# Side-chain swaps in a minibinder against a Streptomyces acyl carrier protein

The target was an acyl carrier protein from Streptomyces.

Target sequence: MPGPRPRTAAGGRHLPRLRPGTPARLAGPPHTPGSAVDWIVGFIAELLDVSPEQIDPATELGLLGVDSATTLVICAKARDELGVPLRPKEVFDHFTADALAGHLAARLRAGV

Starting binder sequence: SEDEKAKKFFEKFVKDFDKFVERLKKRKGKKNKKLIERVIKEQQEIIKKLQESGSIEALKKFFDWFQ

Backbone model:
């Protein structure tokens, strides 16, 4: 059972990521549900000051600590980076990282 | 009542918002600093106007925007 120390590299290997080869290179819009999940999880992890691995994309965001204040920042980031004018209701209607990612991807395909 | 729901939502929102701001001051990552600071400043102005107006209609509009 190898050591699960991601920082000290006990055993000398990187922790596997759910999507190998793309962890920090996502600079473009998240057009697919998979890249949209990475975008959402990364940002929510930053706002909650946790590692992305602590965010289960199927868990309701409220249970992870996302509240109305956090939601406002999510909406602002979607507008600034994606051109998607998300409203708080849209976040609450899709209140898991998976659901929100699917919604964002759909909005990007529709161009609104 | 709807008036009471809107007032309680606003009171909770202000408490949650203040905690959010304090957490962000202590966070180690500084990515998105300009975006986050802009949102905080804009929202602080909205909160102050809502508190100063005392308008239940304005509080109900604020509440409805989140539903």
């Amino acid at each position: 059972m190898p050591g699960p120390r991601p920082r000290t590299a006990a055993g000398g290997r990187h922790l596997p990521r759910l999507r190998p080869g793309t962890p920090a290179r996502l600079a473009g819009p998240p057009h697919t549900p998979g890249s949209a999940v990475d975008w959402i999880v990364g940002f929510i992890a930053e706002l909650l000051d946790v590692s992305p691995e602590q965010i289960d994309p199927a868990t309701e965001l409220g249970l992870l600590g996302v509240d109305s204040a956090t939601t406002l920042v999510i909406c602002a980031k979607a507008r600034d980076e994606l051109g998607v004018p998300l409203r708080p209701k849209e976040v609450f209607d899709h209140f898991t990282a998976d659901a929100l990612a699917g919604h964002l991807a759909a909005r990007l395909r529709a161009g609104v | 009542s709807e008036d009471e729901k809107a007032k309680k939502f606003f009171e909770k929102f202000v408490k949650d918002f203040d905690k959010f701001v304090e957490r962000l001051k202590k966070r180690k990552g500084k990515k998105n600093k300009k975006l986050i600071e802009r949102v905080i400043k804009e929202q602080q102005e909205i909160i102050k106007k809502l508190q100063e107006s005392g308008s239940i209609e304005a509080l109900k509009k604020f509440f409805d925007w989140f539903q």

All structures and effects on binding were predicted by computer, not measured.

1. The first variant had histidine in place of Phe13, a residue in the binder's first helix that rested against target Ser68 and Leu72. It ranked better and became the current lead. His13 gave up Leu72 but formed a hydrogen bond to Ser68, as did binder Asp16 nearby. A ring with polar nitrogens probably suited this serine better than a purely hydrophobic one.

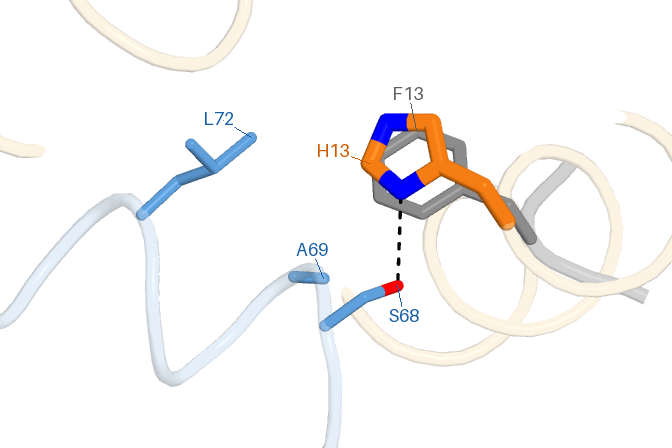
Histidine (orange) in place of binder Phe13 (gray), with target Ser68, Ala69 and Leu72 in blue. The close-ups each come from a single predicted structure, whose polar contacts are dashed; the text follows the consensus of the predictions, so the two can differ.

2. Asparagine went in place of Phe66, in the binder's third helix, where the ring touched target Ser68, Leu72, Pro88 and Phe92 and the backbone bonded to that of Lys89. The swap was computed to be unfavorable and was dropped. Asn66 only grazed Leu72 and Pro88, suggesting that a short polar side chain could not cover this largely hydrophobic patch.

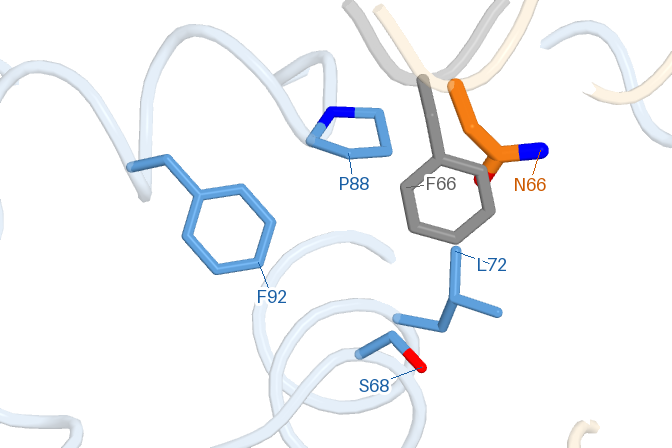
Asparagine in place of binder Phe66, with target Ser68, Leu72, Pro88 and Phe92.

3. Next came lysine in place of Arg27, a binder loop residue lying against target Asp49. The ranking was about the same, and the current lead stayed. Lys27 formed a salt bridge with target Glu46 instead, so either positive side chain could apparently find an acidic neighbor here.

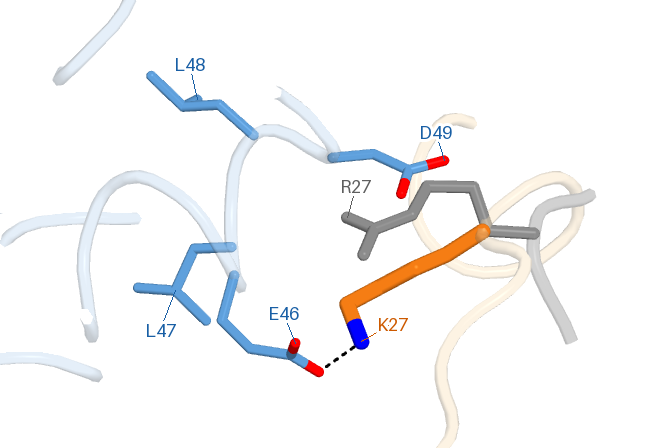
Lysine in place of binder Arg27, with target Glu46, Leu47, Leu48 and Asp49.

4. Proline was tried in place of Asp16, which reached from the binder's first helix to hydrogen-bond with target Ser68 and sat against the like-charged target Asp67. This variant ranked worse and was discarded. Pro16 made no lasting contact, and binder Phe20 left target Ala69 and Val73. Proline lacks both a polar side chain and the backbone hydrogen that a helix uses, so it may have disturbed the helix as well as removing a bond.

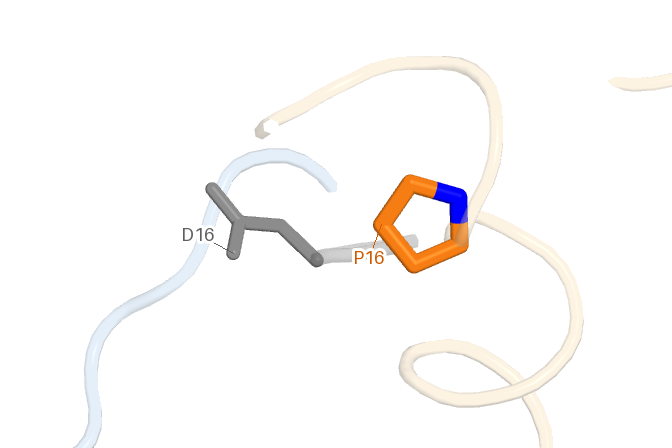
Proline in place of binder Asp16, with the old binder overlaid on the new pose.

5. Leucine in place of Lys31 changed a binder loop residue that touched target Glu46 and made a backbone hydrogen bond with it. The result was computed to be unfavorable, so lysine stayed. Leu31 still met Glu46 but without that bond, and binder Asn32 lost its contacts with target Phe43 and Lys77. Other loop contacts formed, but perhaps did not offset these losses and the removal of a positive charge beside an acid.

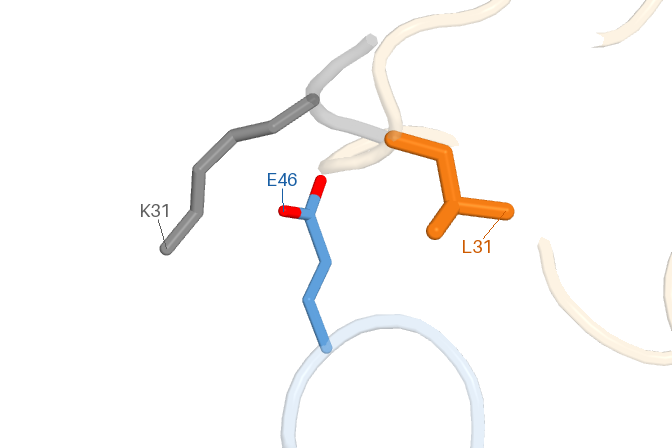
Leucine in place of binder Lys31, with target Glu46.

6. Two swaps came together in the binder's first helix: asparagine in place of Asp16, which touched target Asp67 and Ser68, and methionine in place of Leu24, which had no stable contact. The pair ranked better and was carried forward. Asn16 kept both contacts, including the Ser68 hydrogen bond, without putting a negative charge beside Asp67, while Met24 reached target Leu47. Relief of repulsion, added hydrophobic contact or both could explain the gain, since neither swap was tested alone.

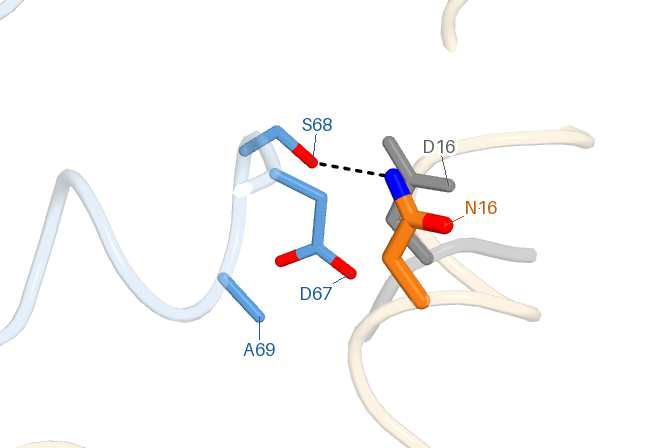
Asparagine in place of binder Asp16, with target Asp67, Ser68 and Ala69.

7. Proline then went in place of the binder's new Asn16, which lay against target Asp67 and bonded to Ser68. Against the current lead it ranked far worse, and asparagine was retained. Pro16 again had no persistent partner. Both proline variants pointed to a preference for a side chain that fits a helix and can hydrogen-bond with Ser68.

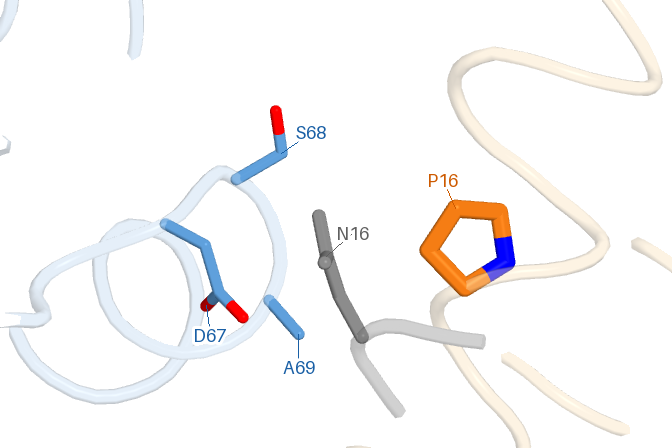
Proline in place of binder Asn16, with target Asp67, Ser68 and Ala69.

8. This variant combined asparagine in place of binder Lys26, which only brushed target Asp49, with tyrosine in place of binder Lys30, a loop residue without a regular partner. It ranked about level with the current lead, and neither swap was kept. Asn26 made no stable contact, Tyr30 leaned on target Glu46, and binder Arg27 and Asn32 gained polar bonds. The added contacts did not explain the unchanged ranking.

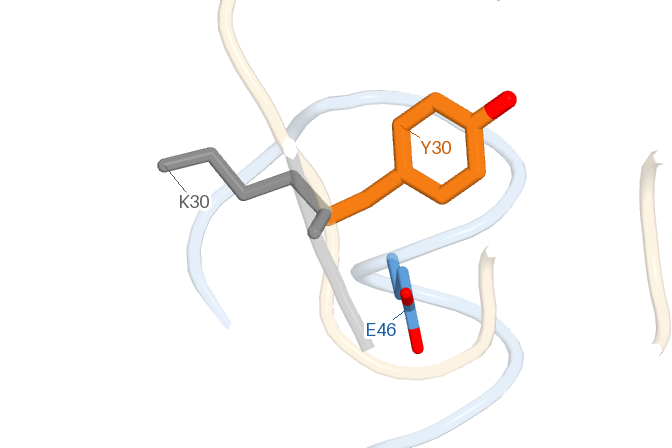
Tyrosine in place of binder Lys30, with target Glu46.

9. In the binder's second helix, phenylalanine went in place of Ile36, which touched target Leu47. The swap was computed to be roughly neutral and was not adopted. The larger ring reached target Phe43, Glu46 and Val73 as well as Leu47, but binder Phe20 lost target Ala69. Gains in one place may have been offset in another.

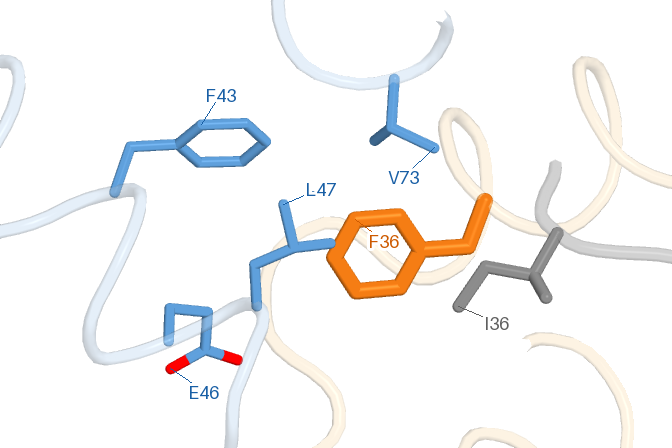
Phenylalanine in place of binder Ile36, with target Phe43, Glu46, Leu47 and Val73.

10. Serine was put in place of Arg23, which extended from the binder's first helix to touch target Leu48 and hydrogen-bond with the backbone of Leu47. The ranking hardly moved, and the current lead stood. Ser23 kept neither contact, which suggested that the arginine's interactions brought little net benefit.

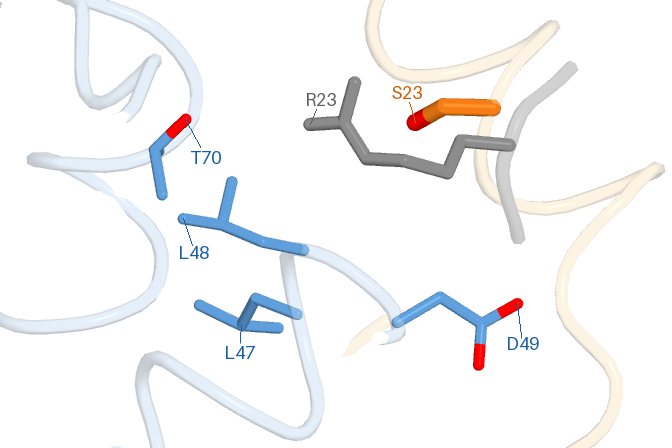
Serine in place of binder Arg23, with target Leu47, Leu48, Asp49 and Thr70.

11. Serine in place of binder His13, a hydrogen-bond partner of target Ser68, was paired with phenylalanine in place of binder Arg23, which met target Leu47 and Leu48. The variant ranked far worse and was set aside. The binder shifted, leaving Ser13 without a stable contact and Phe23 just skimming target Asp67, while binder Asn16 and Phe17 lost their partners. Because arginine had proved dispensable, losing histidine was a plausible cause, but the bulky new ring could also have been responsible.

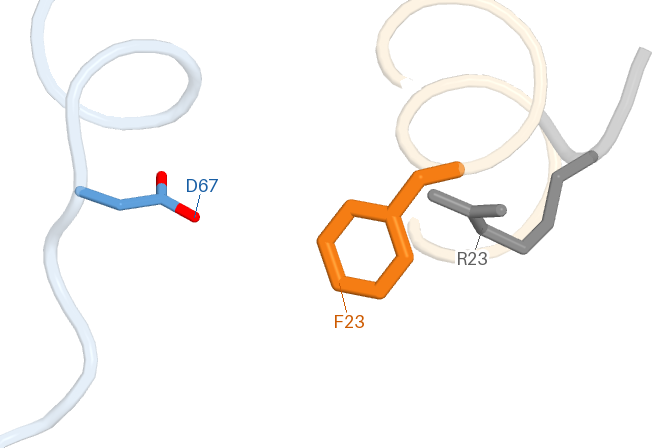
Phenylalanine in place of binder Arg23, with target Asp67 and the old binder overlaid on the new pose.

12. Glutamine went in place of Trp65, in the binder's third helix, whose ring lay against target Leu72 and Pro88. This swap was computed to be favorable, and the variant became the current lead. Gln65 kept Pro88, let go of Leu72 and made a backbone-to-backbone hydrogen bond with target Lys89, while binder Leu35 gained target Phe43. Since that bond did not involve the side chain, the smaller residue may have helped by letting the end of the helix settle differently.

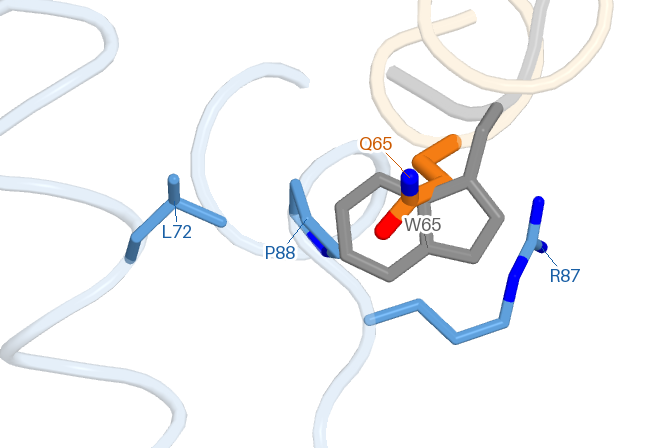
Glutamine in place of binder Trp65, with target Leu72, Arg87 and Pro88.

13. Tyrosine in place of Phe20 added a hydroxyl to a ring in the binder's first helix that touched target Leu47, Ala69 and Val73. It ranked worse, so phenylalanine remained. Tyr20 held Ala69 and Val73 but lost Leu47, as did binder Arg23 and Met24. The hydroxyl was probably hard to accommodate among these nonpolar side chains.

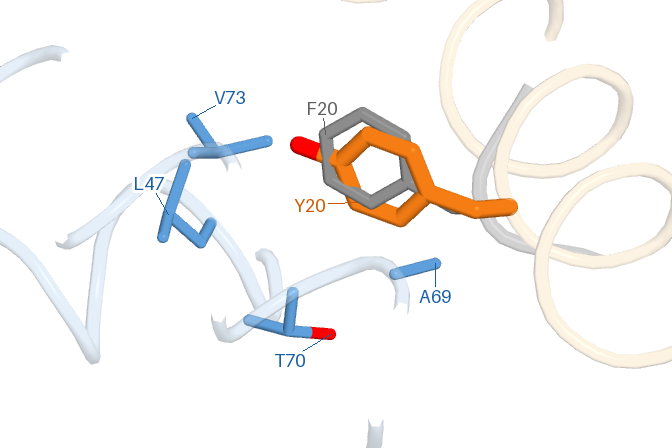
Tyrosine in place of binder Phe20, with target Leu47, Ala69, Thr70 and Val73.

14. Methionine was tried in place of binder Arg23, which still touched target Leu48 and bonded to the Leu47 backbone. The computed effect was negligible, and the swap was not kept. Met23 preserved only the Leu48 contact, and binder Lys19 gained a salt bridge with target Asp67. As with serine, the arginine's hydrogen bond appeared optional.

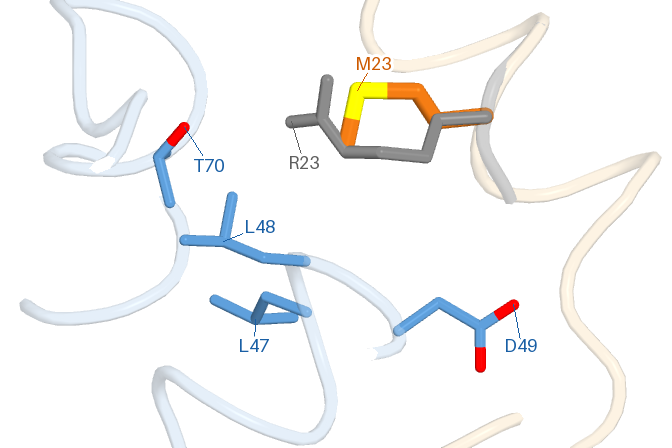
Methionine in place of binder Arg23, with target Leu47, Leu48, Asp49 and Thr70.

15. At the binder's C-terminus, glutamate went in place of Gln67, which had only glancing contact with target Lys89. The variant ranked about the same, leaving the current lead unchanged. Glu67 made a backbone hydrogen bond with Lys89, but no salt bridge appeared. Chain ends are often mobile, which may have limited the value of an opposite charge here.

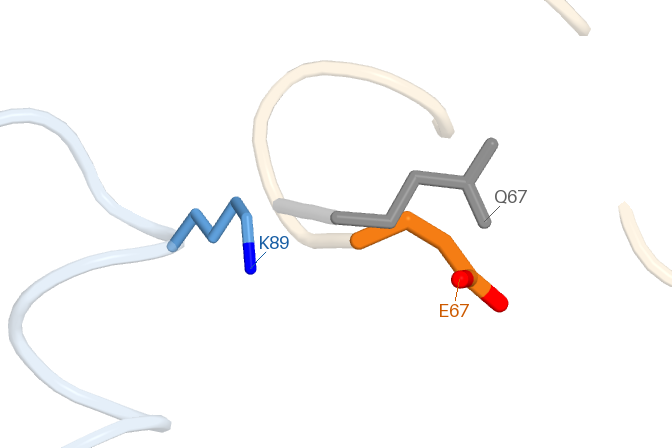
Glutamate in place of binder Gln67, with target Lys89.

16. The binder's first helix received tyrosine in place of Phe17, which touched target Ala69, and glutamine in place of Phe20, which covered target Leu47, Ala69 and Val73. Together they were computed to be strongly unfavorable, and both were dropped. The binder moved: Tyr17 met target Ser68, Ala69 and Leu72, while Gln20 turned to Asp67 and bonded to the backbone of Ser68 and Ala69. Binder His13 lost Ser68, and binder Asn16 lost Asp67. Added polarity at position 20 was a likely contributor, given the earlier tyrosine there, although the two swaps could not be separated.

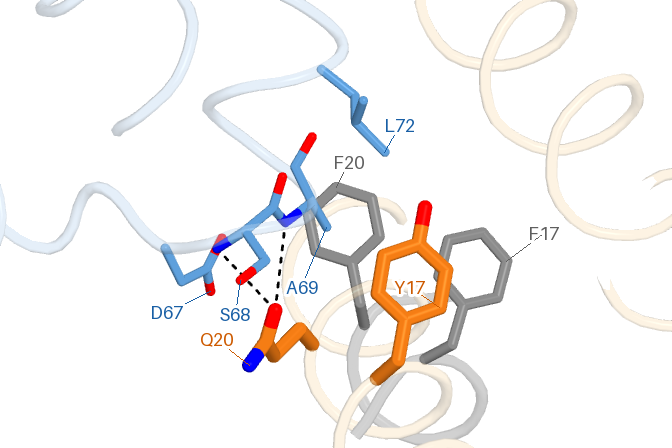
Glutamine in place of binder Phe20 and tyrosine in place of Phe17, with target Asp67, Ser68, Ala69 and Leu72 and the old binder overlaid on the new pose.

17. Phenylalanine in place of binder Ile36, a neighbor of target Leu47, was tried again, now with Gln65 present. Once more the ranking was essentially unchanged, and isoleucine stayed. Phe36 reached target Phe43, Leu47 and Val73, but binder Phe20, Met24 and Arg27 lost target Ala69, Leu47 and Asp49, respectively. Extra bulk again seemed to redistribute contact without improving the fit.

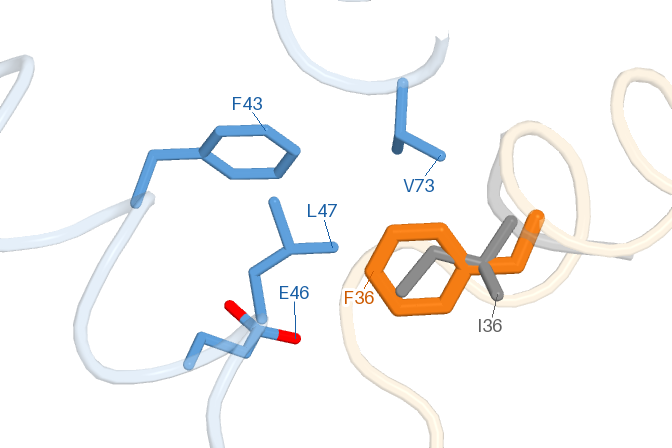
Phenylalanine in place of binder Ile36, with target Phe43, Glu46, Leu47 and Val73.

18. Glutamate in place of Arg38 reversed a charge in the binder's second helix that formed a salt bridge with target Asp80. The variant ranked on a par with the current lead and was not adopted. Glu38 now sat near a like charge, so the contacts alone did not explain this tolerance, though surrounding water may have screened the pair.

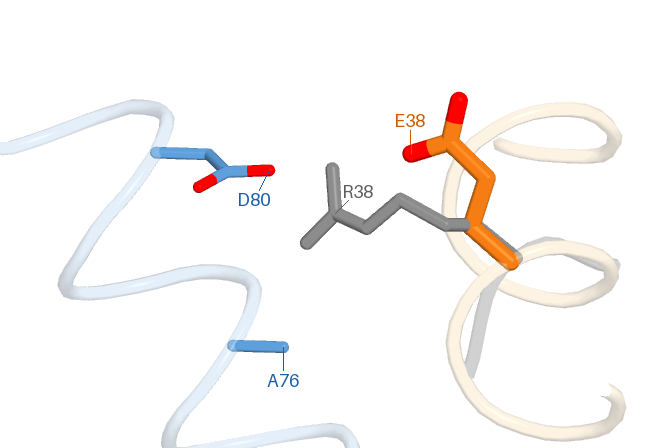
Glutamate in place of binder Arg38, with target Ala76 and Asp80.

The best design overall was variant 12, which carried His13, Asn16, Met24 and Gln65. It ranked far better than the starting binder, and its interface was predicted with confidence.

Final binder sequence: SEDEKAKKFFEKHVKNFDKFVERMKKRKGKKNKKLIERVIKEQQEIIKKLQESGSIEALKKFFDQFQ

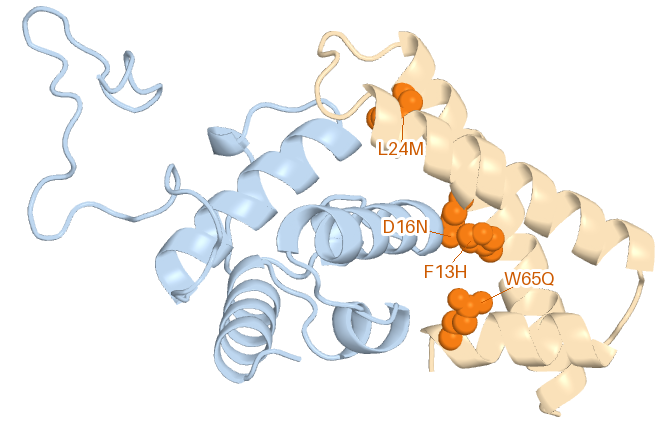
The final complex, with the target in pale blue, the binder in pale orange and the side chains that differ from the start as orange spheres.

The predictions favored nonpolar rings on two hydrophobic patches: binder Phe20 against target Leu47, Ala69 and Val73, and binder Phe66 against target Leu72, Pro88 and Phe92. Binder Phe17, Met24, Leu35 and Ile36 extended this nonpolar face. Around target Asp67 and Ser68, the preferred residues were hydrogen-bond partners, histidine at binder position 13 and asparagine at 16, although the gain with asparagine was seen only together with Met24. Glutamine was favored over tryptophan at binder position 65, and lysine over leucine at 31, beside target Glu46.

Binder positions 23, 27, 36, 38 and 67 tolerated the single swaps tried, as did 26 and 30 when changed together, so a visible bond was not always one that mattered to predicted binding. The predictions argued against proline at binder position 16, more polar side chains at 20 or 66, and the paired swaps that shifted the first helix and broke the hold of positions 13 and 16 on target Asp67 and Ser68.